# Mutating a minibinder against Regulation of nuclear pre-mRNA domain-containing protein 1A

Target sequence: MSAFSEAALEKKLSELSNSQQSVQTLSLWLIHHRKHSRPIVTVWERELRKAKPNRKLTFLYLANDVIQNSKRKGPEFTKDFAPVIVEAFKHVSSETDESCKKHLGRVLSIWEERSVYENDVLEQLKQALYGDKKPRKRTYEQIKVDENENCSSLGSPSEPPQIKNLEKGSLKW

Starting binder sequence: MKIEKKAEKLISKEPKKYQNFLKYLFNFIYESESEDGEIDEEQEEYILDLFEEFLELFRERYRYYPFYIYLQ

A model of the two together, with the target as the first chain:
Amino acid sequence: MSAFSEAALEKKLSELSNSQQSVQTLSLWLIHHRKHSRPIVTVWERELRKAKPNRKLTFLYLANDVIQNSKRKGPEFTKDFAPVIVEAFKHVSSETDESCKKHLGRVLSIWEERSVYENDVLEQLKQALYGDKKPRKRTYEQIKVDENENCSSLGSPSEPPQIKNLEKGSLKW
Amino acid sequence: MKIEKKAEKLISKEPKKYQNFLKYLFNFIYESESEDGEIDEEQEEYILDLFEEFLELFRERYRYYPFYIYLQ
């Protein structure tokens, strides 16, 4: 905290877990040290590549949390993640299963909705996640199956997140 | 000794649903700044000041971007 070091970050990344508490805590620490965003992104990318496949998605959750929650404090993380984030998505997508791709797709949808990155970066991210292949032709029967799976497979509301002023004020202080 | 009490005082002012996370956050900061476990009074005040900065960052997150939580 008083001093940022790449060694300290490496250690904290090695201790990062998929829990909300772990991701949010490290995100706050990174945002506090945002003037070091260049070396932070460098170490993050290096450690992402070394991490076991089951940890790589958590690294992207961390990046998403930092990018979105740092915007009010400055452009440093949005700017410095931009040149590496497309390859990072490609790397993680290639090493993980269909469930991971669904999670990353939801992240990209939010980034598009909130204009986190320009359209050229967003298009590259979509290519990295879904590959070079054109969408397969869908038959009428394929569409029916997909609708049924979507209705039950997520286990949560199918509505996208909304940016609204909440009338009750439960999260608006 | 006194720093934990002061941190608990700050945390107790926040909504109950966040207090467990804020205790986790305080411990994270304390461990990060106390590499060898030796901390004098000046360092304890610094850690408390850091915690207050992190607390403000935490409040802003819920004020402006509450739905980030749903991605996890």

Every structure and binding outcome here comes from computation, not experiment.

## Y24Q/Y62Q/Y65L/F67H

Q: How does Y24Q/Y62Q/Y65L/F67H compare with the starting binder, our first reference?

A: It ranks about the same, so the reference stays. Binder Q24 hydrogen-bonds to target Q21 where tyrosine lay against Q21 and T25. Position 65 moves from target R72 to Q68 and N69, while positions 62 and 67 lose their packing against target W173 and R114. New contacts may offset the losses.

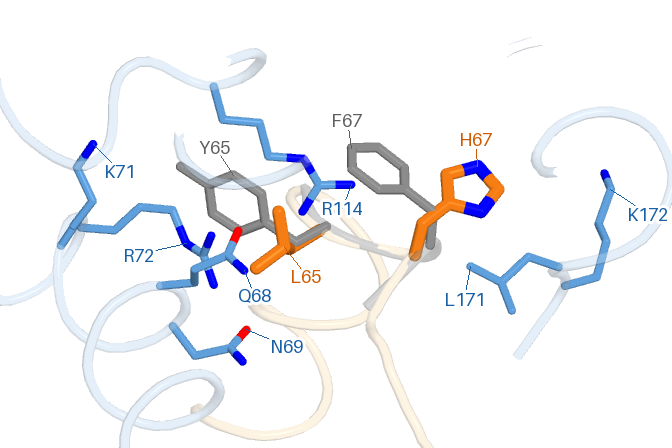
Y65L/F67H near target Q68, N69, R72 and R114, with old side chains gray, new ones orange and target residues blue. Each close-up shows one of several predicted models, with close polar atoms joined by dashes; only those that persist from model to model count as bonds in the text.

## Y18H/Q43V/F54L

Q: What does Y18H/Q43V/F54L do in binder helices 2 and 3?

A: The mutant ranks higher and becomes the reference. Binder L54 keeps phenylalanine's contacts with target L28, W29 and H32, and in the shifted pose binder E53 also rests against H32. Position 18 loses target W173, and position 43 still has no lasting contact. The smaller leucine may fit better, though no mutant isolates it.

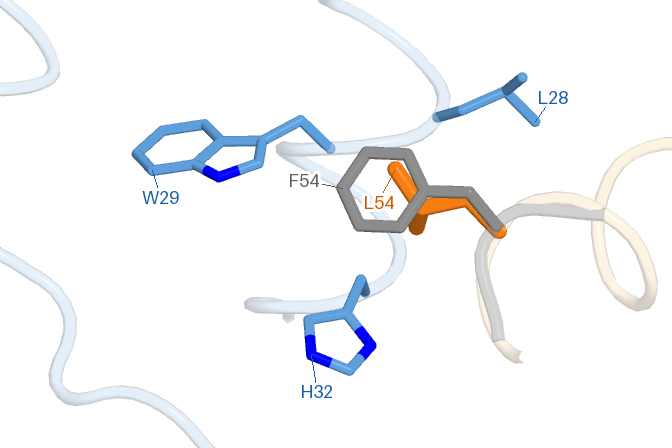
F54L beside target L28, W29 and H32, with the old binder overlaid on the new pose.

## F58L/F67L

Q: What happens with F58L/F67L, in helices 3 and 4?

A: The mutant is predicted to bind worse and is dropped. Binder F58 reached target Q24 and L28, but leucine reaches only L28. Position 67 loses a faint contact with target D65, and binder R61 and I69 also lose packing. Leucine may be too small to fill the space at 58.

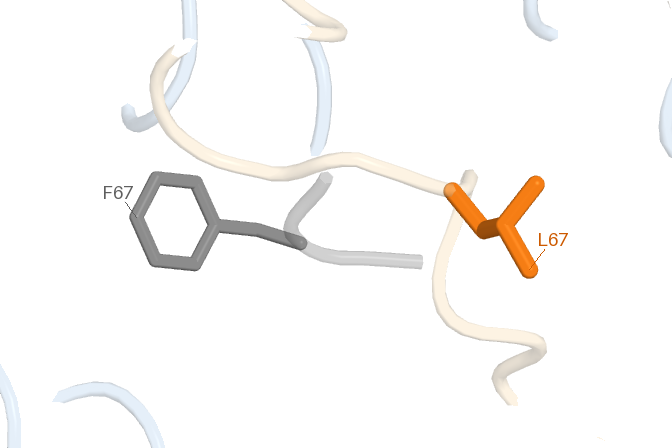
F67L, with the old binder overlaid on the new pose and no target residue close enough to draw.

## E60W/P66K

Q: How does E60W/P66K affect helices 3 and 4?

A: The modelled interface deteriorates sharply, so the reference stays. Binder position 60 trades a salt bridge to target K73 for packing against R72. Position 66 has no stable contact either way. The binder shifts and loses packing against target W29 and H32. An acid probably suits this basic patch better, although replacing proline could also disturb the backbone.

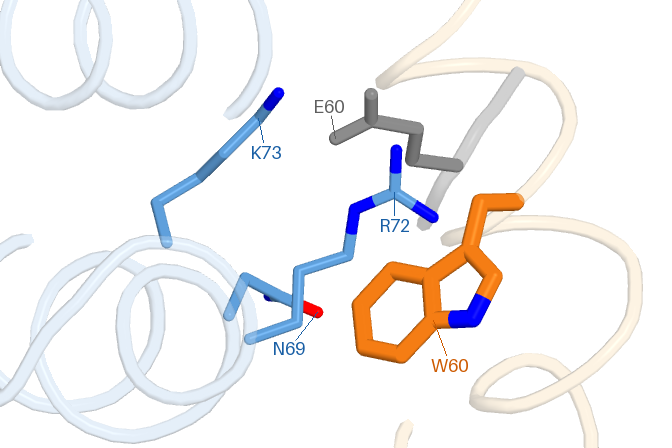
E60W beside target N69, R72 and K73.

## F21Q/K23R/Y64K

Q: Where does F21Q/K23R/Y64K rank, with its changes to helix 2 and a loop?

A: It ranks lower and is set aside. Binder F21 lay across target Q21, Q24, T25 and L28; glutamine covers less but hydrogen-bonds to target T25 and the Q21 backbone. Binder position 23 loses target W173, and binder K64 only grazes target R72, where tyrosine had packed. Repulsion between these two positive side chains may contribute.

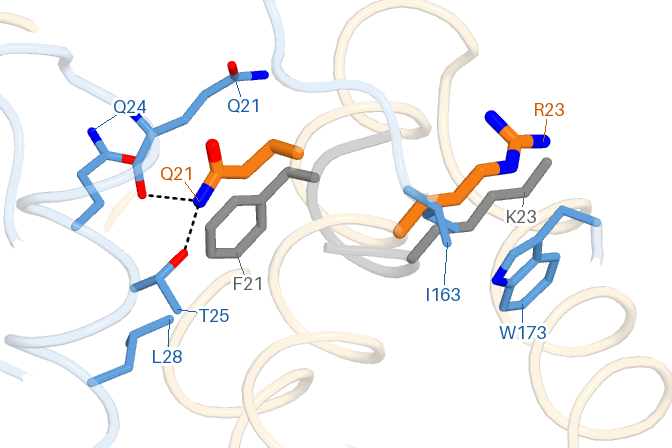
F21Q/K23R near target Q21, Q24, T25, L28 and W173.

## K23R/E31K

Q: What follows from K23R/E31K, both on helix 2?

A: Predicted binding is essentially unchanged, and neither mutation is kept. Binder position 31, previously without a steady partner, forms a salt bridge with target E15, while position 23 again loses target W173. The two effects may cancel.

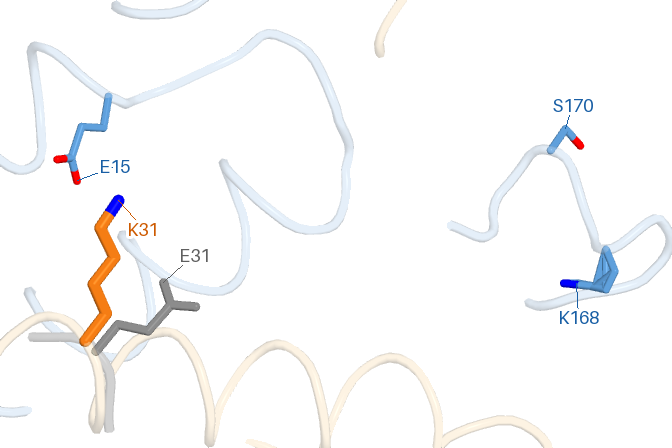
E31K near target E15, K168 and S170.

## F58Y/I69R

Q: How does F58Y/I69R fare, adding polar groups to helices 3 and 4?

A: It ranks about level with the reference, which stays. Binder position 58 keeps target L28 but loses Q24. Binder I69 nestled against target Y61, V107 and I110, whereas arginine merely brushes R106. The contacts do not explain why these losses cost so little.

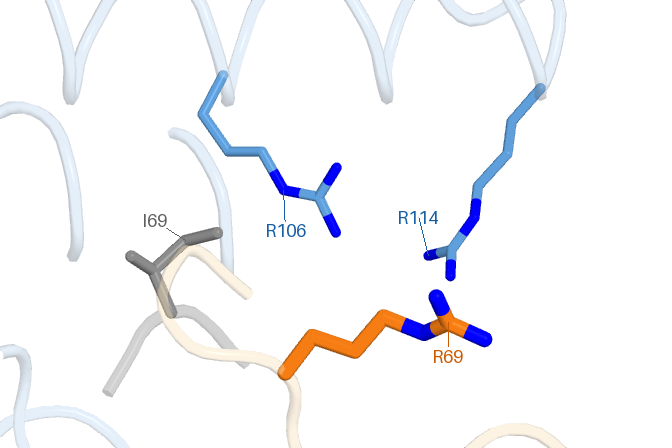
I69R near target R106 and R114, with the old binder overlaid on the new pose.

## N27D/E31Q

Q: What does N27D/E31Q do by moving a negative charge along helix 2?

A: The modelled interface holds steady, and the reference remains. Binder position 27 loses only glancing contacts with target L166 and W173, and position 31 has no lasting partner in either form. There was probably little to lose.

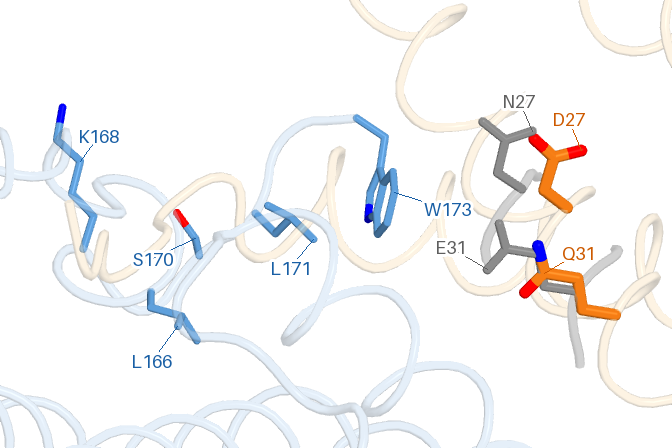
N27D/E31Q near target L166, S170 and W173.

## E8L/E60D

Q: How does E8L/E60D, in helices 1 and 3, compare?

A: It ranks about the same and is not carried forward. Binder position 8 stays out of the interface. Binder D60 forms salt bridges with target R72 and K73, where E60 paired only with K73. Keeping the charge seems to matter more here than side-chain length.

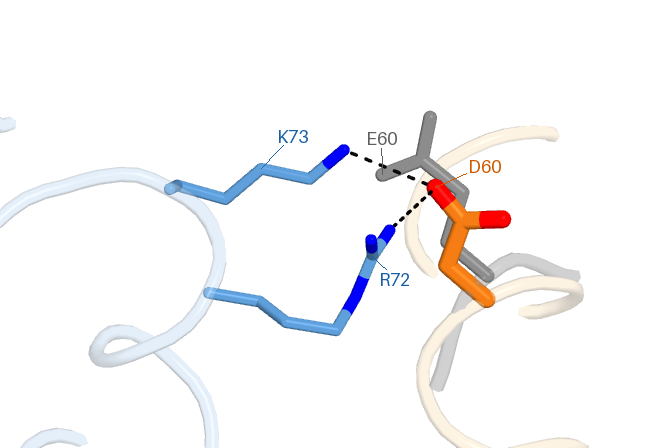
E60D beside target R72 and K73.

## L54Y/Y68E

Q: What is the effect of L54Y/Y68E, in helices 3 and 4?

A: The pair is predicted to weaken binding greatly and is discarded. Binder Y54 still meets target L28, W29 and H32, but binder E53 loses target H32 and binder L57 loses target I31. Position 68 turns a faint contact with target Q20 into a hydrogen bond. The bulkier tyrosine may lever its neighbours off the target.

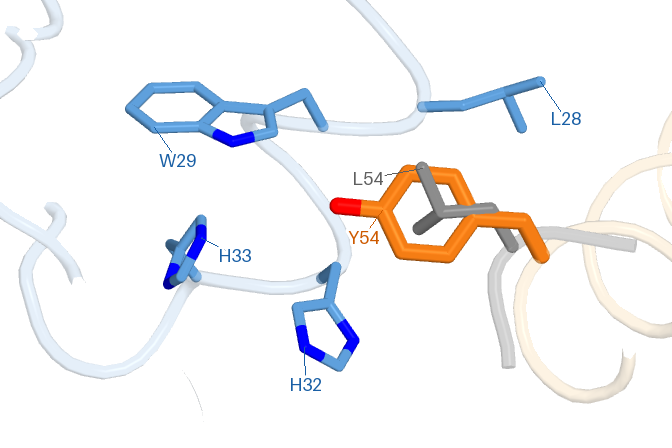
L54Y beside target L28, W29, H32 and H33.

## L25I/Y64E

Q: What comes of L25I/Y64E, in helix 2 and the loop after helix 3?

A: The modelled interface improves, making this the reference. Binder E64 keeps tyrosine's packing against target R72 and adds a salt bridge to it, and binder E60 now pairs with R72 too. Binder I25 retains target T25 but loses L28, and binder F21 loses both. Charge pairing plausibly outweighs the lost packing, though the mutations are not tested separately.

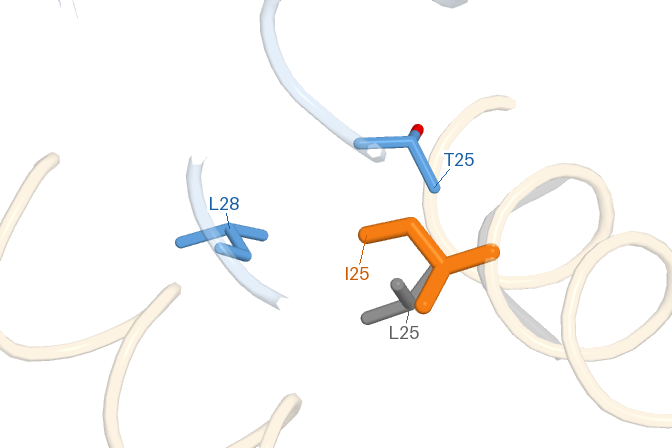
L25I beside target T25 and L28.

## E31K/D49S/L50S

Q: Where does E31K/D49S/L50S, spanning helices 2 and 3, rank?

A: It ranks lower, leaving the reference in place. Binder K31 pairs with target E15, and binder S49 skims target M1. Position 50 gives up target H32 to hydrogen-bond with the backbone of M1 and S2, while binder L54 and L57 lose target W29 and I31. The new polar bonds apparently cannot replace this packing.

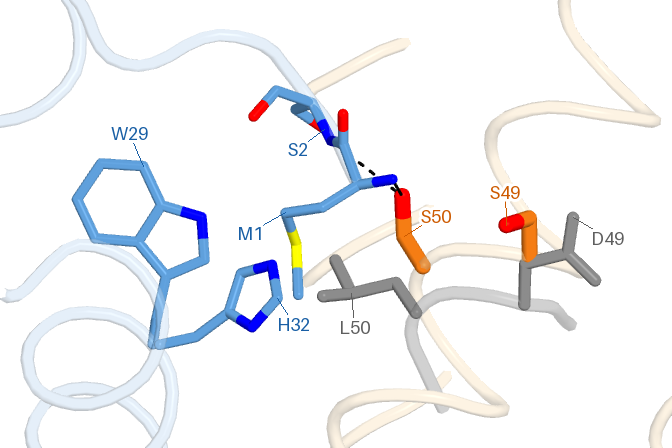
D49S/L50S near target M1, S2, W29 and H32.

## L57E/L71M

Q: What does L57E/L71M do in helix 3 and the binder's tail?

A: This mutant is predicted to bind worse and is not kept. Binder position 57 exchanges packing against target I31, H32 and K73 for contact with L28 and salt bridges to R72 and K73. Position 71 loses target Q20, V23 and Y61, and binder L54 loses target W29 and H32. Lost packing at either site could outweigh the salt bridges.

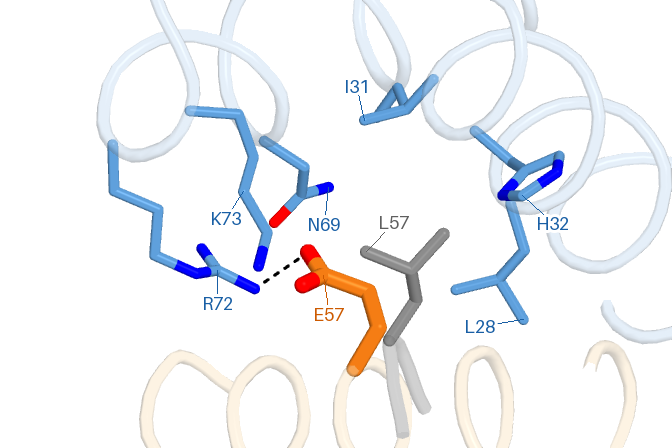
L57E among target L28, I31, H32, R72 and K73.

## N27Q/L54Y/Y70M

Q: How does the binder respond to N27Q/L54Y/Y70M?

A: The mutant ranks far lower, so the reference stands. Binder Y54 hydrogen-bonds to target Q24 but leaves W29 and H32, and its helix 3 neighbours L57 and F58 lose packing. Position 27 settles against target L166 and L171, while position 70 sheds marginal contacts. Both L54Y mutants fall steeply, suggesting that tyrosine fits poorly here.

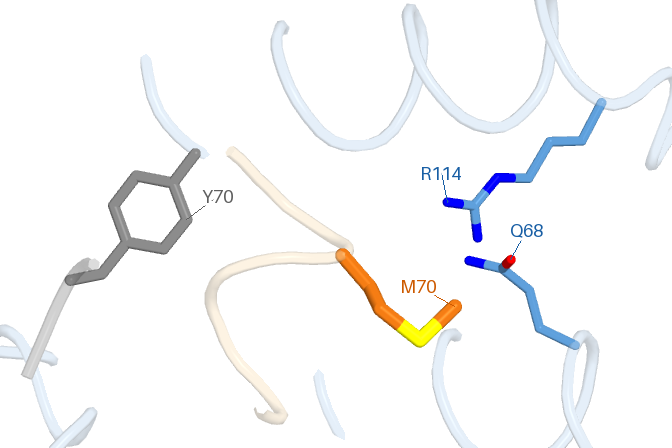
Y70M near target Q68 and R114, with the old binder overlaid on the new pose.

## F21Q/E31K/E53A/I69S

Q: What happens with F21Q/E31K/E53A/I69S, across helices 2 to 4?

A: The combination is predicted to strengthen binding and becomes the reference. Binder Q21 keeps phenylalanine's packing against target Q21 and Q24, adding hydrogen bonds to target T25 and the Q21 backbone. Binder K31 gains a salt bridge to target E15. Position 53 loses its hydrogen bond and most contact with target H32, and position 69 has no steady partner before or after. F21Q and E31K also appear in lower-ranking mutants, so their value may depend on the surrounding sequence.

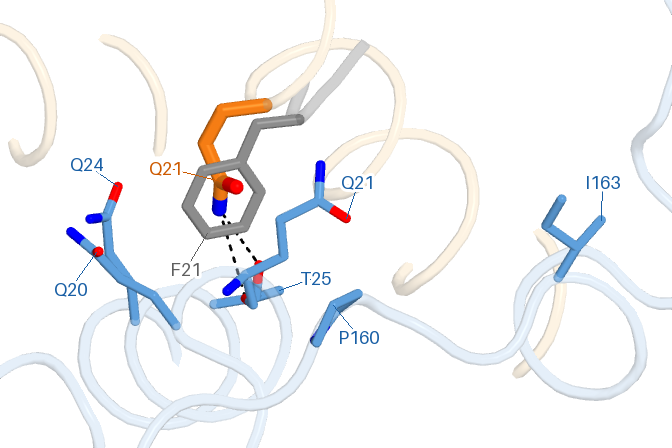
F21Q beside target Q20, Q21, Q24 and T25.

## The resulting design

The best design carries Y18H/F21Q/L25I/E31K/Q43V/E53A/F54L/Y64E/I69S. It ranks far higher than the start, and its interface is predicted with confidence.

Final binder sequence: MKIEKKAEKLISKEPKKHQNQLKYIFNFIYKSESEDGEIDEEVEEYILDLFEALLELFRERYREYPFYSYLQ

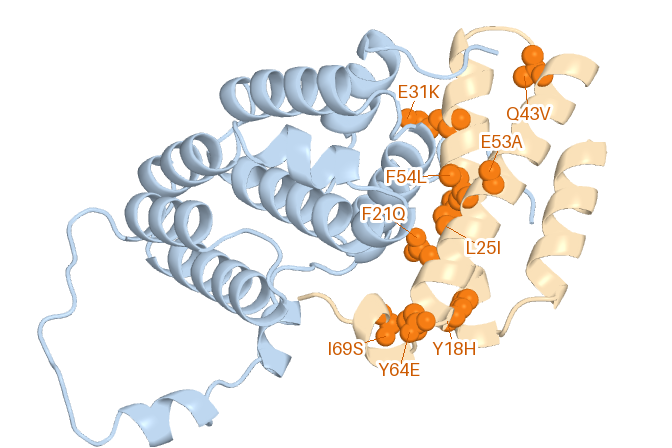
The final complex, with the target pale blue, the binder pale orange and side chains that differ from the start as orange spheres.

## What this target wants

The predictions favor a hydrophobic face on binder helix 3, with L50, L54, L57 and F58 covering target L28, W29, I31 and H32. Beside it, they favor an acid at binder position 60, and possibly 64, near target R72 and K73, while binder R61 pairs with target D65.

On helix 2, the favored design packs binder Y24, I25 and F28 around target T25, and binder K23, F26 and N27 against target W173. Glutamine at binder position 21 supplies hydrogen bonds, and lysine at 31 complements target E15.

The predictions disfavor mutants with tyrosine at binder position 54 or tryptophan at 60 most strongly, followed by those with polar replacements at 50 or 57, leucine at 58 or lysine at 64. Because mutations come in groups, each preference is an inference. Overall, the predictions favor adding polar bonds while preserving the hydrophobic packing of helix 3.